Designing an antibody Fv against an antibiotic biosynthesis monooxygenase

Our target was an antibiotic biosynthesis monooxygenase from Actinomycetota: MQAAGVTDDSARVVTVFRSRLREDAGANGYYELTAKLDARARAMPGFVDAKTFTAADGERVTVVTFDNAEHQRAWGQDPEHREAQRRGREEFYSEYSISVCEERHRGVFRRG

We started from this Fv, numbered sequentially along each chain: VH: QITLKESGPTLVKPTQTLTLTCTFSGFSIDSVAVWVSWIRQPPGKALEWLASIYWNDEKYYNPSLKSRLTVTKDTSKNQVVLTMTNMDPVDTATYYCARIEDFAFAYWGQGTLVTVSS VL: DIQMTQSPSSLSTSVGDRVTITCRASQDIDDDLAWYQQKPGKAPKLLIYDADKLQSGVASRFSGSGSGTDFTFTISSLQPEDVATYFCQQYDTLTFTFGQGTKLEIK

Structure prediction before any mutation:
């Protein structure tokens, strides 16, 4: 028998954050702040993974995964994370979008 | 059923220290992402946020009152305690504890009126 | 800190009327705004969060709109039990601030 959380608690939650940086973001402390937030997110209960990709045109995509909706919501409600989002609007980003998605299916391939 | 209840003195003399306790039921103050705040309301005036405490023991204070405020939690009693030093008649207010849900205060205690007078 | 200014400070109207209250933030707060109802001697009750989302268990005659600096709270058809003070609160910053309130009465 699957654990009691098999229904709703087994669904991982994936956050897709797309952004473009302002030219002065680095001078305003963007990289220092994001390093602190990365460490904080990794210490949250239910953290699975986070990775940032940069497209050829400079657009950035960060994908953050938590093991369930409760833990992802806890990260979204984190006061330091919230303050950083506010600073992002004012100091770091020229544009961004956020999608929070329940994982309906996951497949993995590795050669080895 | 989530409930919050404030307790402490209703009358305090000027210069004394006020200590208020908020007791919670229906949730643990150590639950992930739980944070609880103290808010006051002078008679007929606007609400004023005082302090918050987060599940991981991080604390946040109203900058204008920070030197007078201390918030702590007692996990074993499921309580949060506010201490406010050097009370003055202008601090007469109803004091509330409240819990944040999605950054809004979704749960409030009934409030306790604290009168500061000689 | 972010100042929240409500208008009007008081309002007297009739049962069945549409009620509109506004709240203005001193800076852009996105949609990080809540509306509360407070009856005399009672704790505030959360009605609206994220500017336009109705709290669970709150009657559908209550609604909110706006983003940025200008926000509106509406009661579509005033009921006798809606006599209260209404106020907004921003939570864009961790230094939460509240509007001064609008006292609503029935003629």
């Amino acid at each position: 028998m699957q654990a009691a959380g098999v229904t709703d608690d087994s669904a991982r939650v994936v956050t897709v954050f797309r952004s473009r940086l302002r030219e002065d973001a680095g001078a305003n402390g963007y990289y220092e702040l994001t390093a602190k937030l990365d460490a904080r997110a990794r210490a949250m209960p239910g953290f699975v993974d986070a990775k940032t990709f940069t497209a050829a045109d400079g657009e950035r995509v960060t994908v953050v995964t938590f093991d369930n909706a409760e833990h992802q919501r806890a990260w979204g409600q984190d006061p330091e994370h919230r303050e950083a989002q506010r600073r992002g609007r004012e100091e770091f980003y020229s544009e961004y979008s956020i999608s929070v998605c329940e994982e309906r299916h996951r497949g993995v391939f590795r050669r080895g | 059923q989530i409930t919050l209840k404030e307790s402490g003195p209703t009358l305090v003399k000027p210069t004394q220290t006020l200590t208020l306790t908020c007791t919670f039921s229906g949730f643990s103050i150590d639950s992930v992402a739980v944070w609880v705040s103290w808010i006051r309301q002078p008679p007929g005036k606007a609400l004023e946020w005082l302090a918050s405490i987060y599940w991981n023991d991080e604390k946040y204070y109203n900058p204008s009152l920070k030197s007078r405020l201390t918030v702590t939690k007692d996990t074993s009693k499921n309580q949060v305690v506010l201490t406010m030093t050097n009370m003055d008649p202008v601090d007469t207010a109803t004091y509330y504890c409240a819990r944040i849900e999605d950054f809004a205060f979704a749960y409030w205690g009934q409030g306790t009126l604290v009168t500061v007078s000689s | 800190d972010i100042q929240m200014t409500q208008s009007p400070s008081s309002l007297s109207t009739s049962v069945g009327d549409r009620v509109t209250i506004t709240c203005r933030a001193s800076q852009d707060i996105d949609d990080d705004l809540a509306w509360y109802q407070q009856k005399p001697g009672k704790a505030p009750k959360l009605l609206i969060y994220d500017a336009d989302k109705l709290q669970s268990g709150v009657a559908s005659r209550f609604s909110g709109s706006g983003s940025g600096t200008d926000f509106t709270f509406t009661i579509s058809s005033l009921q006798p039990e809606d006599v209260a003070t209404y106020f907004c609160q921003q939570y864009d910053t961790l230094t939460f601030t509240f509007g001064q309130g609008t006292k609503l009465e029935i003629k």

Nothing here was measured; structures and binding effects alike are computational predictions.

The first design was VH E101Q + VL L94Y. VH Glu101 had grazed target Gln77, and VL Leu94 had rested on target Pro79. Predicted binding hardly moved, so the starting Fv remained the parent, our best so far. The tyrosine also reached target Glu83, but VL Asp32 lost its salt bridge to target Arg82, perhaps cancelling any gain.

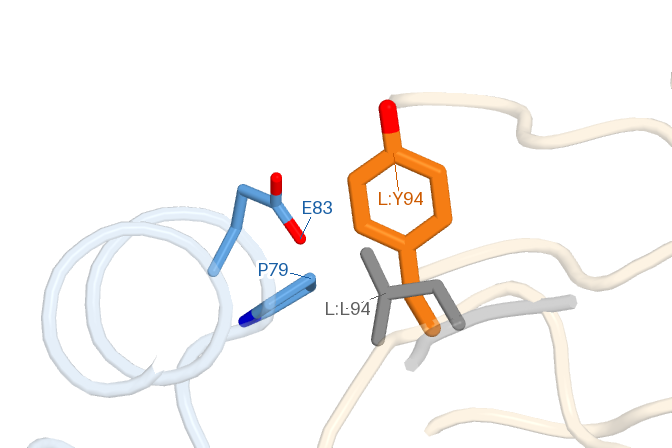
VL L94Y beside Pro79 and Glu83, with the old side chain gray, the new one orange and target residues blue. Each close-up shows one of several predicted models, with close polar atoms joined by dashes; the text goes by what most predictions agree on, which may be fewer bonds.

Next came VL D32E + Y91G. The aspartate had paired with target Arg82, which the tyrosine only brushed. This was predicted to improve binding and became the parent. The longer glutamate kept the salt bridge and lay against Arg82, while the glycine backbone hydrogen-bonded to it. More reach and less bulk probably suited that arginine together.

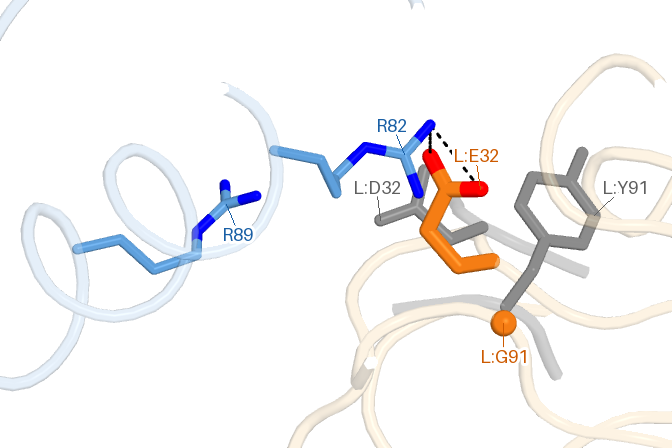
VL D32E + Y91G with target Arg82 and Arg89.

VH A33Y + VL L94I replaced residues touching target Ala74 and Pro79, respectively. Expected binding was similar, and the parent stayed. The tyrosine added target Met44 and Pro45, and the isoleucine reached target Glu83, so extra contact alone was evidently not enough.

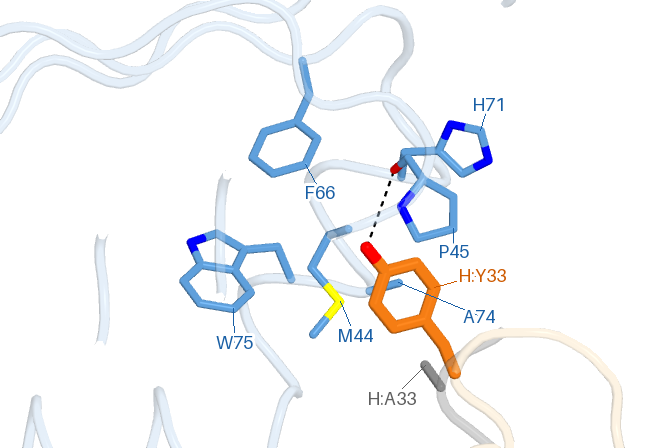
VH A33Y among target Met44, Pro45 and Ala74.

In VH D102N + VL E32D, the old residues had held target Gln77 by a hydrogen bond and target Arg82 by a salt bridge. The model saw no real change, so neither replacement was kept. Both bonds survived, which may explain the tie.

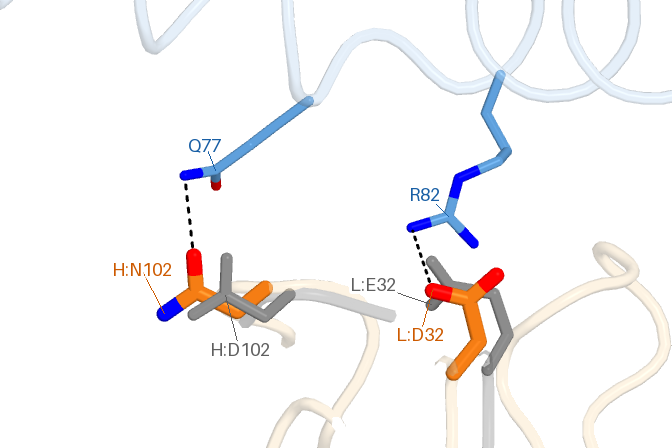
VH D102N + VL E32D with target Gln77 and Arg82.

Then came VH N56W + VH F103Q + VL D30W. On the target, the asparagine had skimmed Arg40, the phenylalanine had covered Gln77, Pro79 and Arg82, and the aspartate had met Arg89. Predicted binding was level, leaving the parent in place. VH Trp56 settled on target Arg40, Ala43 and Met44, while VH Gln103 kept only Arg82, possibly an even trade.

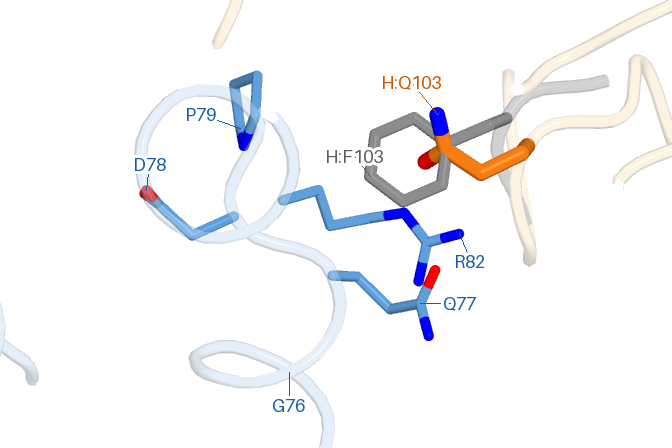
VH F103Q near target Gln77, Pro79 and Arg82.

Now consider VH V32A + VH A33G + VL D30F, at positions resting on target Pro45, Ala74 and Arg89, in that order. This design was expected to be a stronger binder and became the parent. The glycine backbone hydrogen-bonded to target Gln77, VH Trp35 bonded to that residue's backbone, and the phenylalanine lay against Arg89. Smaller side chains may have let CDR-H1 settle closer, though no replacement was isolated.

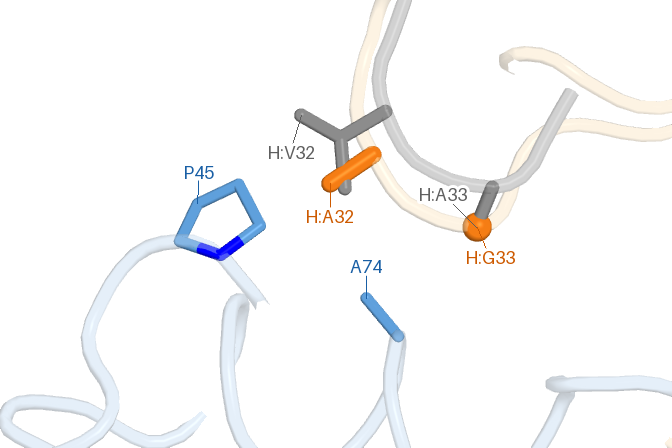
VH V32A + A33G beside target Pro45 and Ala74.

VH D102N + A104T changed an aspartate that now paired with target Arg73, and an alanine with no lasting target contact. Modelled binding held steady, and so did the parent. The asparagine lost the salt bridge but kept a backbone bond to target Gln77, suggesting the charge was dispensable.

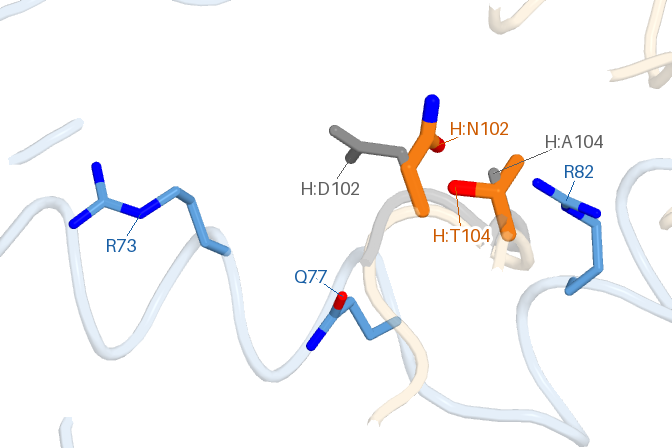
VH D102N + A104T with target Arg73, Gln77 and Arg82.

VH D102N + VL F30Y altered that same aspartate and the ring on target Arg89. It was predicted to impair binding and was dropped. The tyrosine still met Arg89, but the aspartate's bridge went, as did the bond from VH Gly33 to target Gln77. Since VH D102N had been tolerated, the added hydroxyl was the likelier cause, though the contacts did not show how.

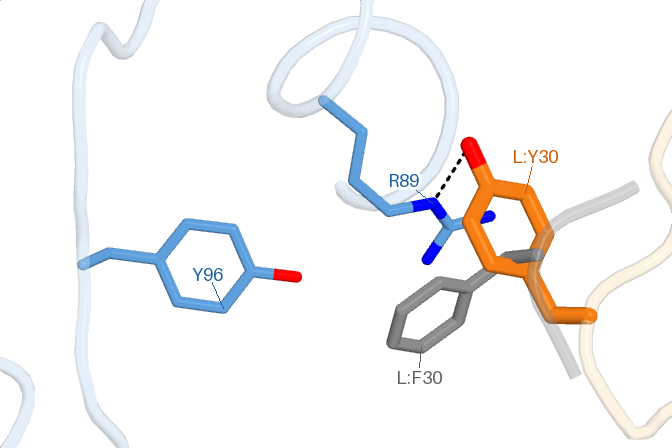
VL F30Y near target Arg89 and Tyr96.

In VH S31T + E101D + D102N, the serine had no stable partner, while both acids had paired with target Arg73. By the model, this design was more likely to bind, and it became the parent. Both bridges vanished, but the backbone of VH Ile100 gained a hydrogen bond to target Gln77. Perhaps the fit of CDR-H3 around Gln77 mattered more than charge pairing.

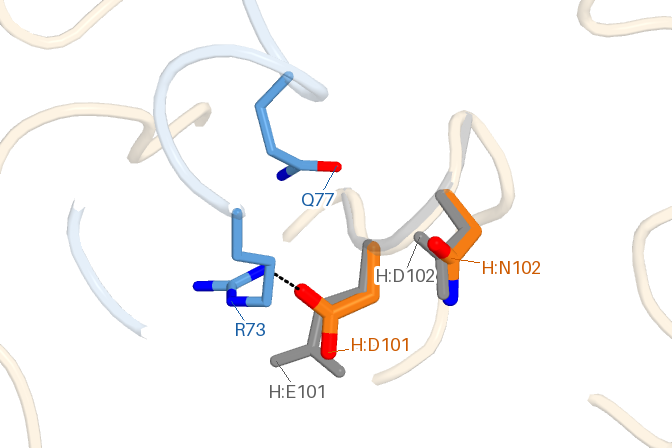
VH E101D + D102N with target Arg73 and Gln77.

Next was VH N102F + VL F30S + VL D92P. On the target, the asparagine had bonded to Gln77, the phenylalanine had covered Arg89, and the aspartate had touched Arg86 and paired with Arg89. The combination was predicted to diminish binding sharply and was discarded. Both new VL residues made only glancing contact, and VH Ile100 and VL Gly91 lost their backbone bonds. Proline may have distorted CDR-L3 while serine uncovered Arg89.

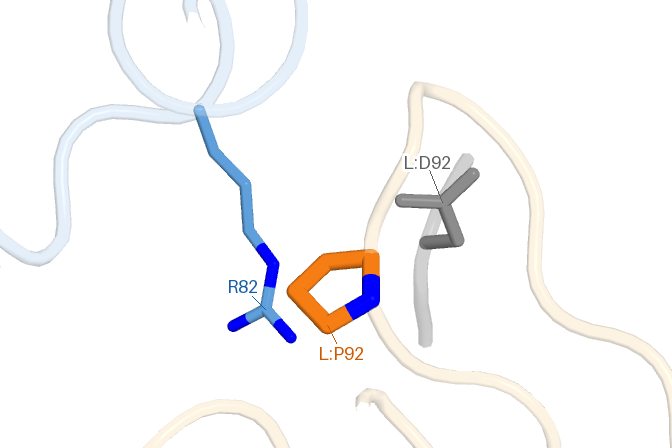
VL D92P near target Arg82, with the old binder laid onto the new pose.

VH F103V + VL E32D + VL G91S changed residues that all held target Arg82, the phenylalanine also touching target Gln77. We got what was expected to be a much weaker binder, and the parent stood. The aspartate bridged Arg82 and target Arg89, but the serine lost glycine's backbone bond and the valine missed Gln77. Salt bridges apparently could not make up for a poorer fit.

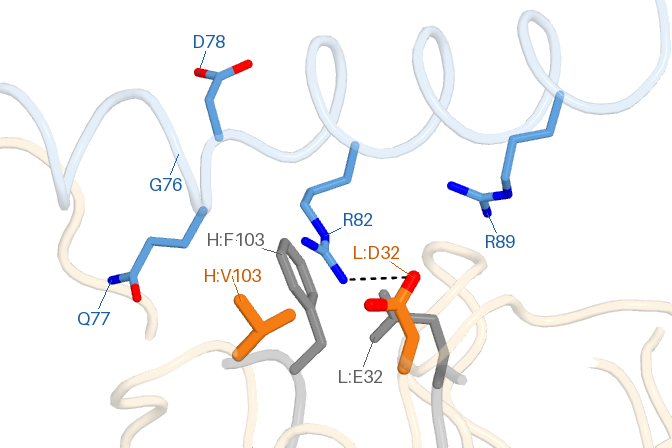
VH F103V + VL E32D with target Gln77, Arg82 and Arg89.

Take VH G33S + VH Y54R + VL D92L. The glycine had bonded to target Gln77, the tyrosine had bonded to target Asp78 and covered Pro79, and the aspartate had paired with target Arg89. The model made this design far less likely to bind, so it was set aside. No reliable pose emerged, leaving crowding near Gln77 and loss of the ring as guesses.

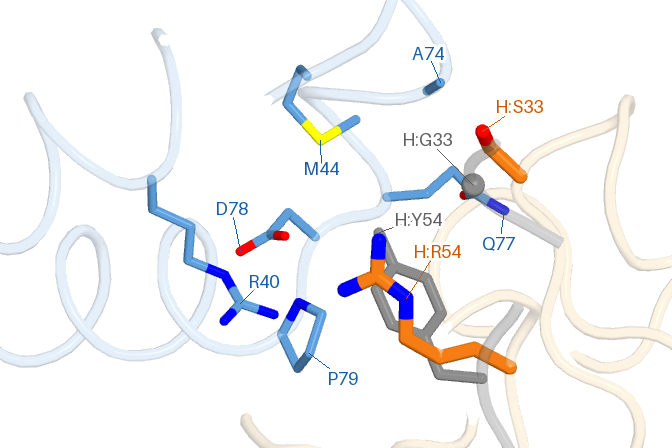
VH G33S + Y54R laid onto the parent's pose, near target Gln77, Asp78 and Pro79.

VH Y54N + VH F103V + VL D28E replaced the ring on target Asp78 and Pro79, the ring on target Gln77 and Arg82, and an aspartate without a regular partner. It was predicted to impair binding severely and was not kept. Again the Fv could not be placed with confidence; losing both aromatic surfaces was a plausible cause.

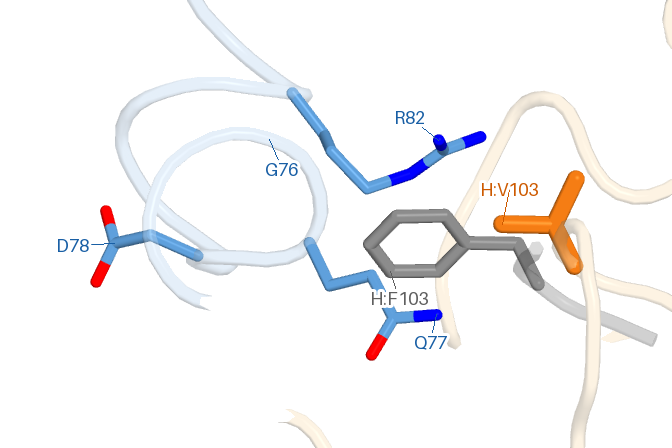
VH F103V near target Gln77, Asp78 and Arg82.

In VH A32V + VH I100Q + VL L94H, the old residues had met target Pro45, Gln77 and Pro79, respectively. This was expected to be a far weaker binder, and the parent remained. Valine and histidine kept those contacts, but the glutamine let go, and VH Gly33, Trp35 and Tyr54 lost their hydrogen bonds. Added bulk or polarity may have unsettled the network around target Gln77 and Asp78.

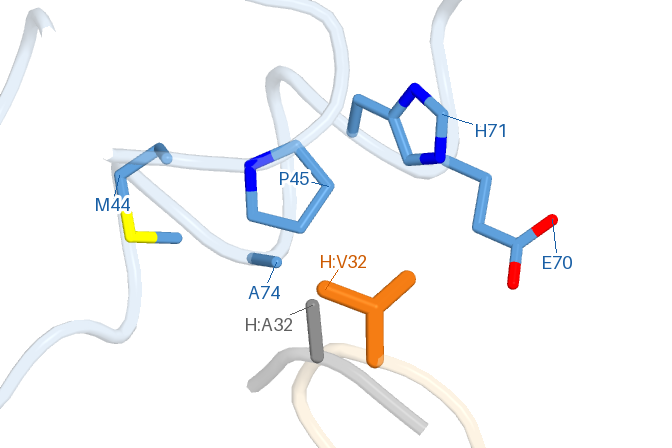
VH A32V beside target Met44, Pro45 and Ala74.

Then came VH Y54F + VH I100L + VL D92S. The tyrosine had bonded to target Asp78, the isoleucine backbone to target Gln77, and the aspartate had paired with target Arg89 while sitting near target Glu90. This was predicted to boost binding and became the parent. The phenylalanine lost the hydrogen bond but covered target Gln77 through Pro79, and the leucine kept its backbone bond. The serine plausibly relieved repulsion from Glu90, while VL Glu32 picked up Arg89.

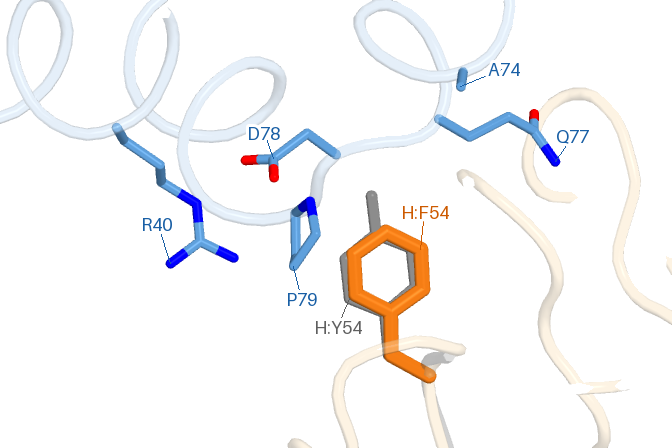
VH Y54F with target Gln77, Asp78 and Pro79.

That design was our overall best, with a confidently modelled interface, and was expected to be a far stronger binder than the start: VH: QITLKESGPTLVKPTQTLTLTCTFSGFSIDTAGVWVSWIRQPPGKALEWLASIFWNDEKYYNPSLKSRLTVTKDTSKNQVVLTMTNMDPVDTATYYCARLDNFAFAYWGQGTLVTVSS VL: DIQMTQSPSSLSTSVGDRVTITCRASQDIFDELAWYQQKPGKAPKLLIYDADKLQSGVASRFSGSGSGTDFTFTISSLQPEDVATYFCQQGSTLTFTFGQGTKLEIK

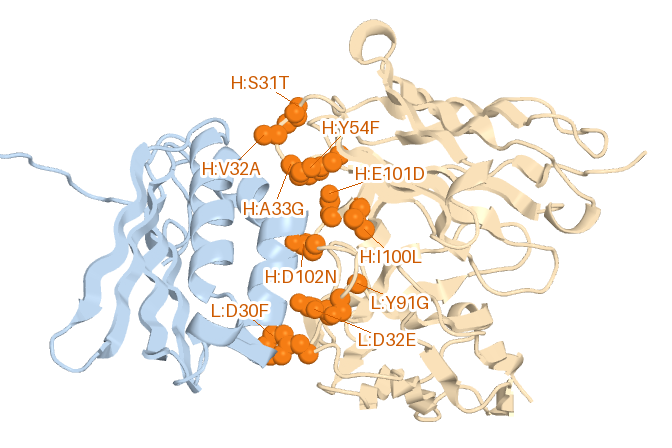
The whole final complex, with the target pale blue, the binder pale orange and side chains that differ from the start as orange spheres.

So what did this target want? The predictions favored a close fit around its Gln77, Asp78 and Pro79. That meant small residues at VH 32 and 33, backbone hydrogen bonds from VH 33, 100 and 102, and aromatic rings at VH 35, 54 and 103. Around them, VH Tyr60 and VL Leu94 rested on target Pro79, VH Trp55 covered target Met44 and Pro45, and VH Glu58 paired with target Arg40. For target Arg82 and Arg89, they favored phenylalanine at VL 30, glutamate at VL 32 and glycine at VL 91.

Salt bridges to target Arg73 and an acid at VL 92 appeared optional. The predictions disfavored combinations that removed the ring at VH 54, or put glutamine at VH 100, valine at VH 103 or proline at VL 92. Since replacements always came in groups, each of those preferences remains an inference.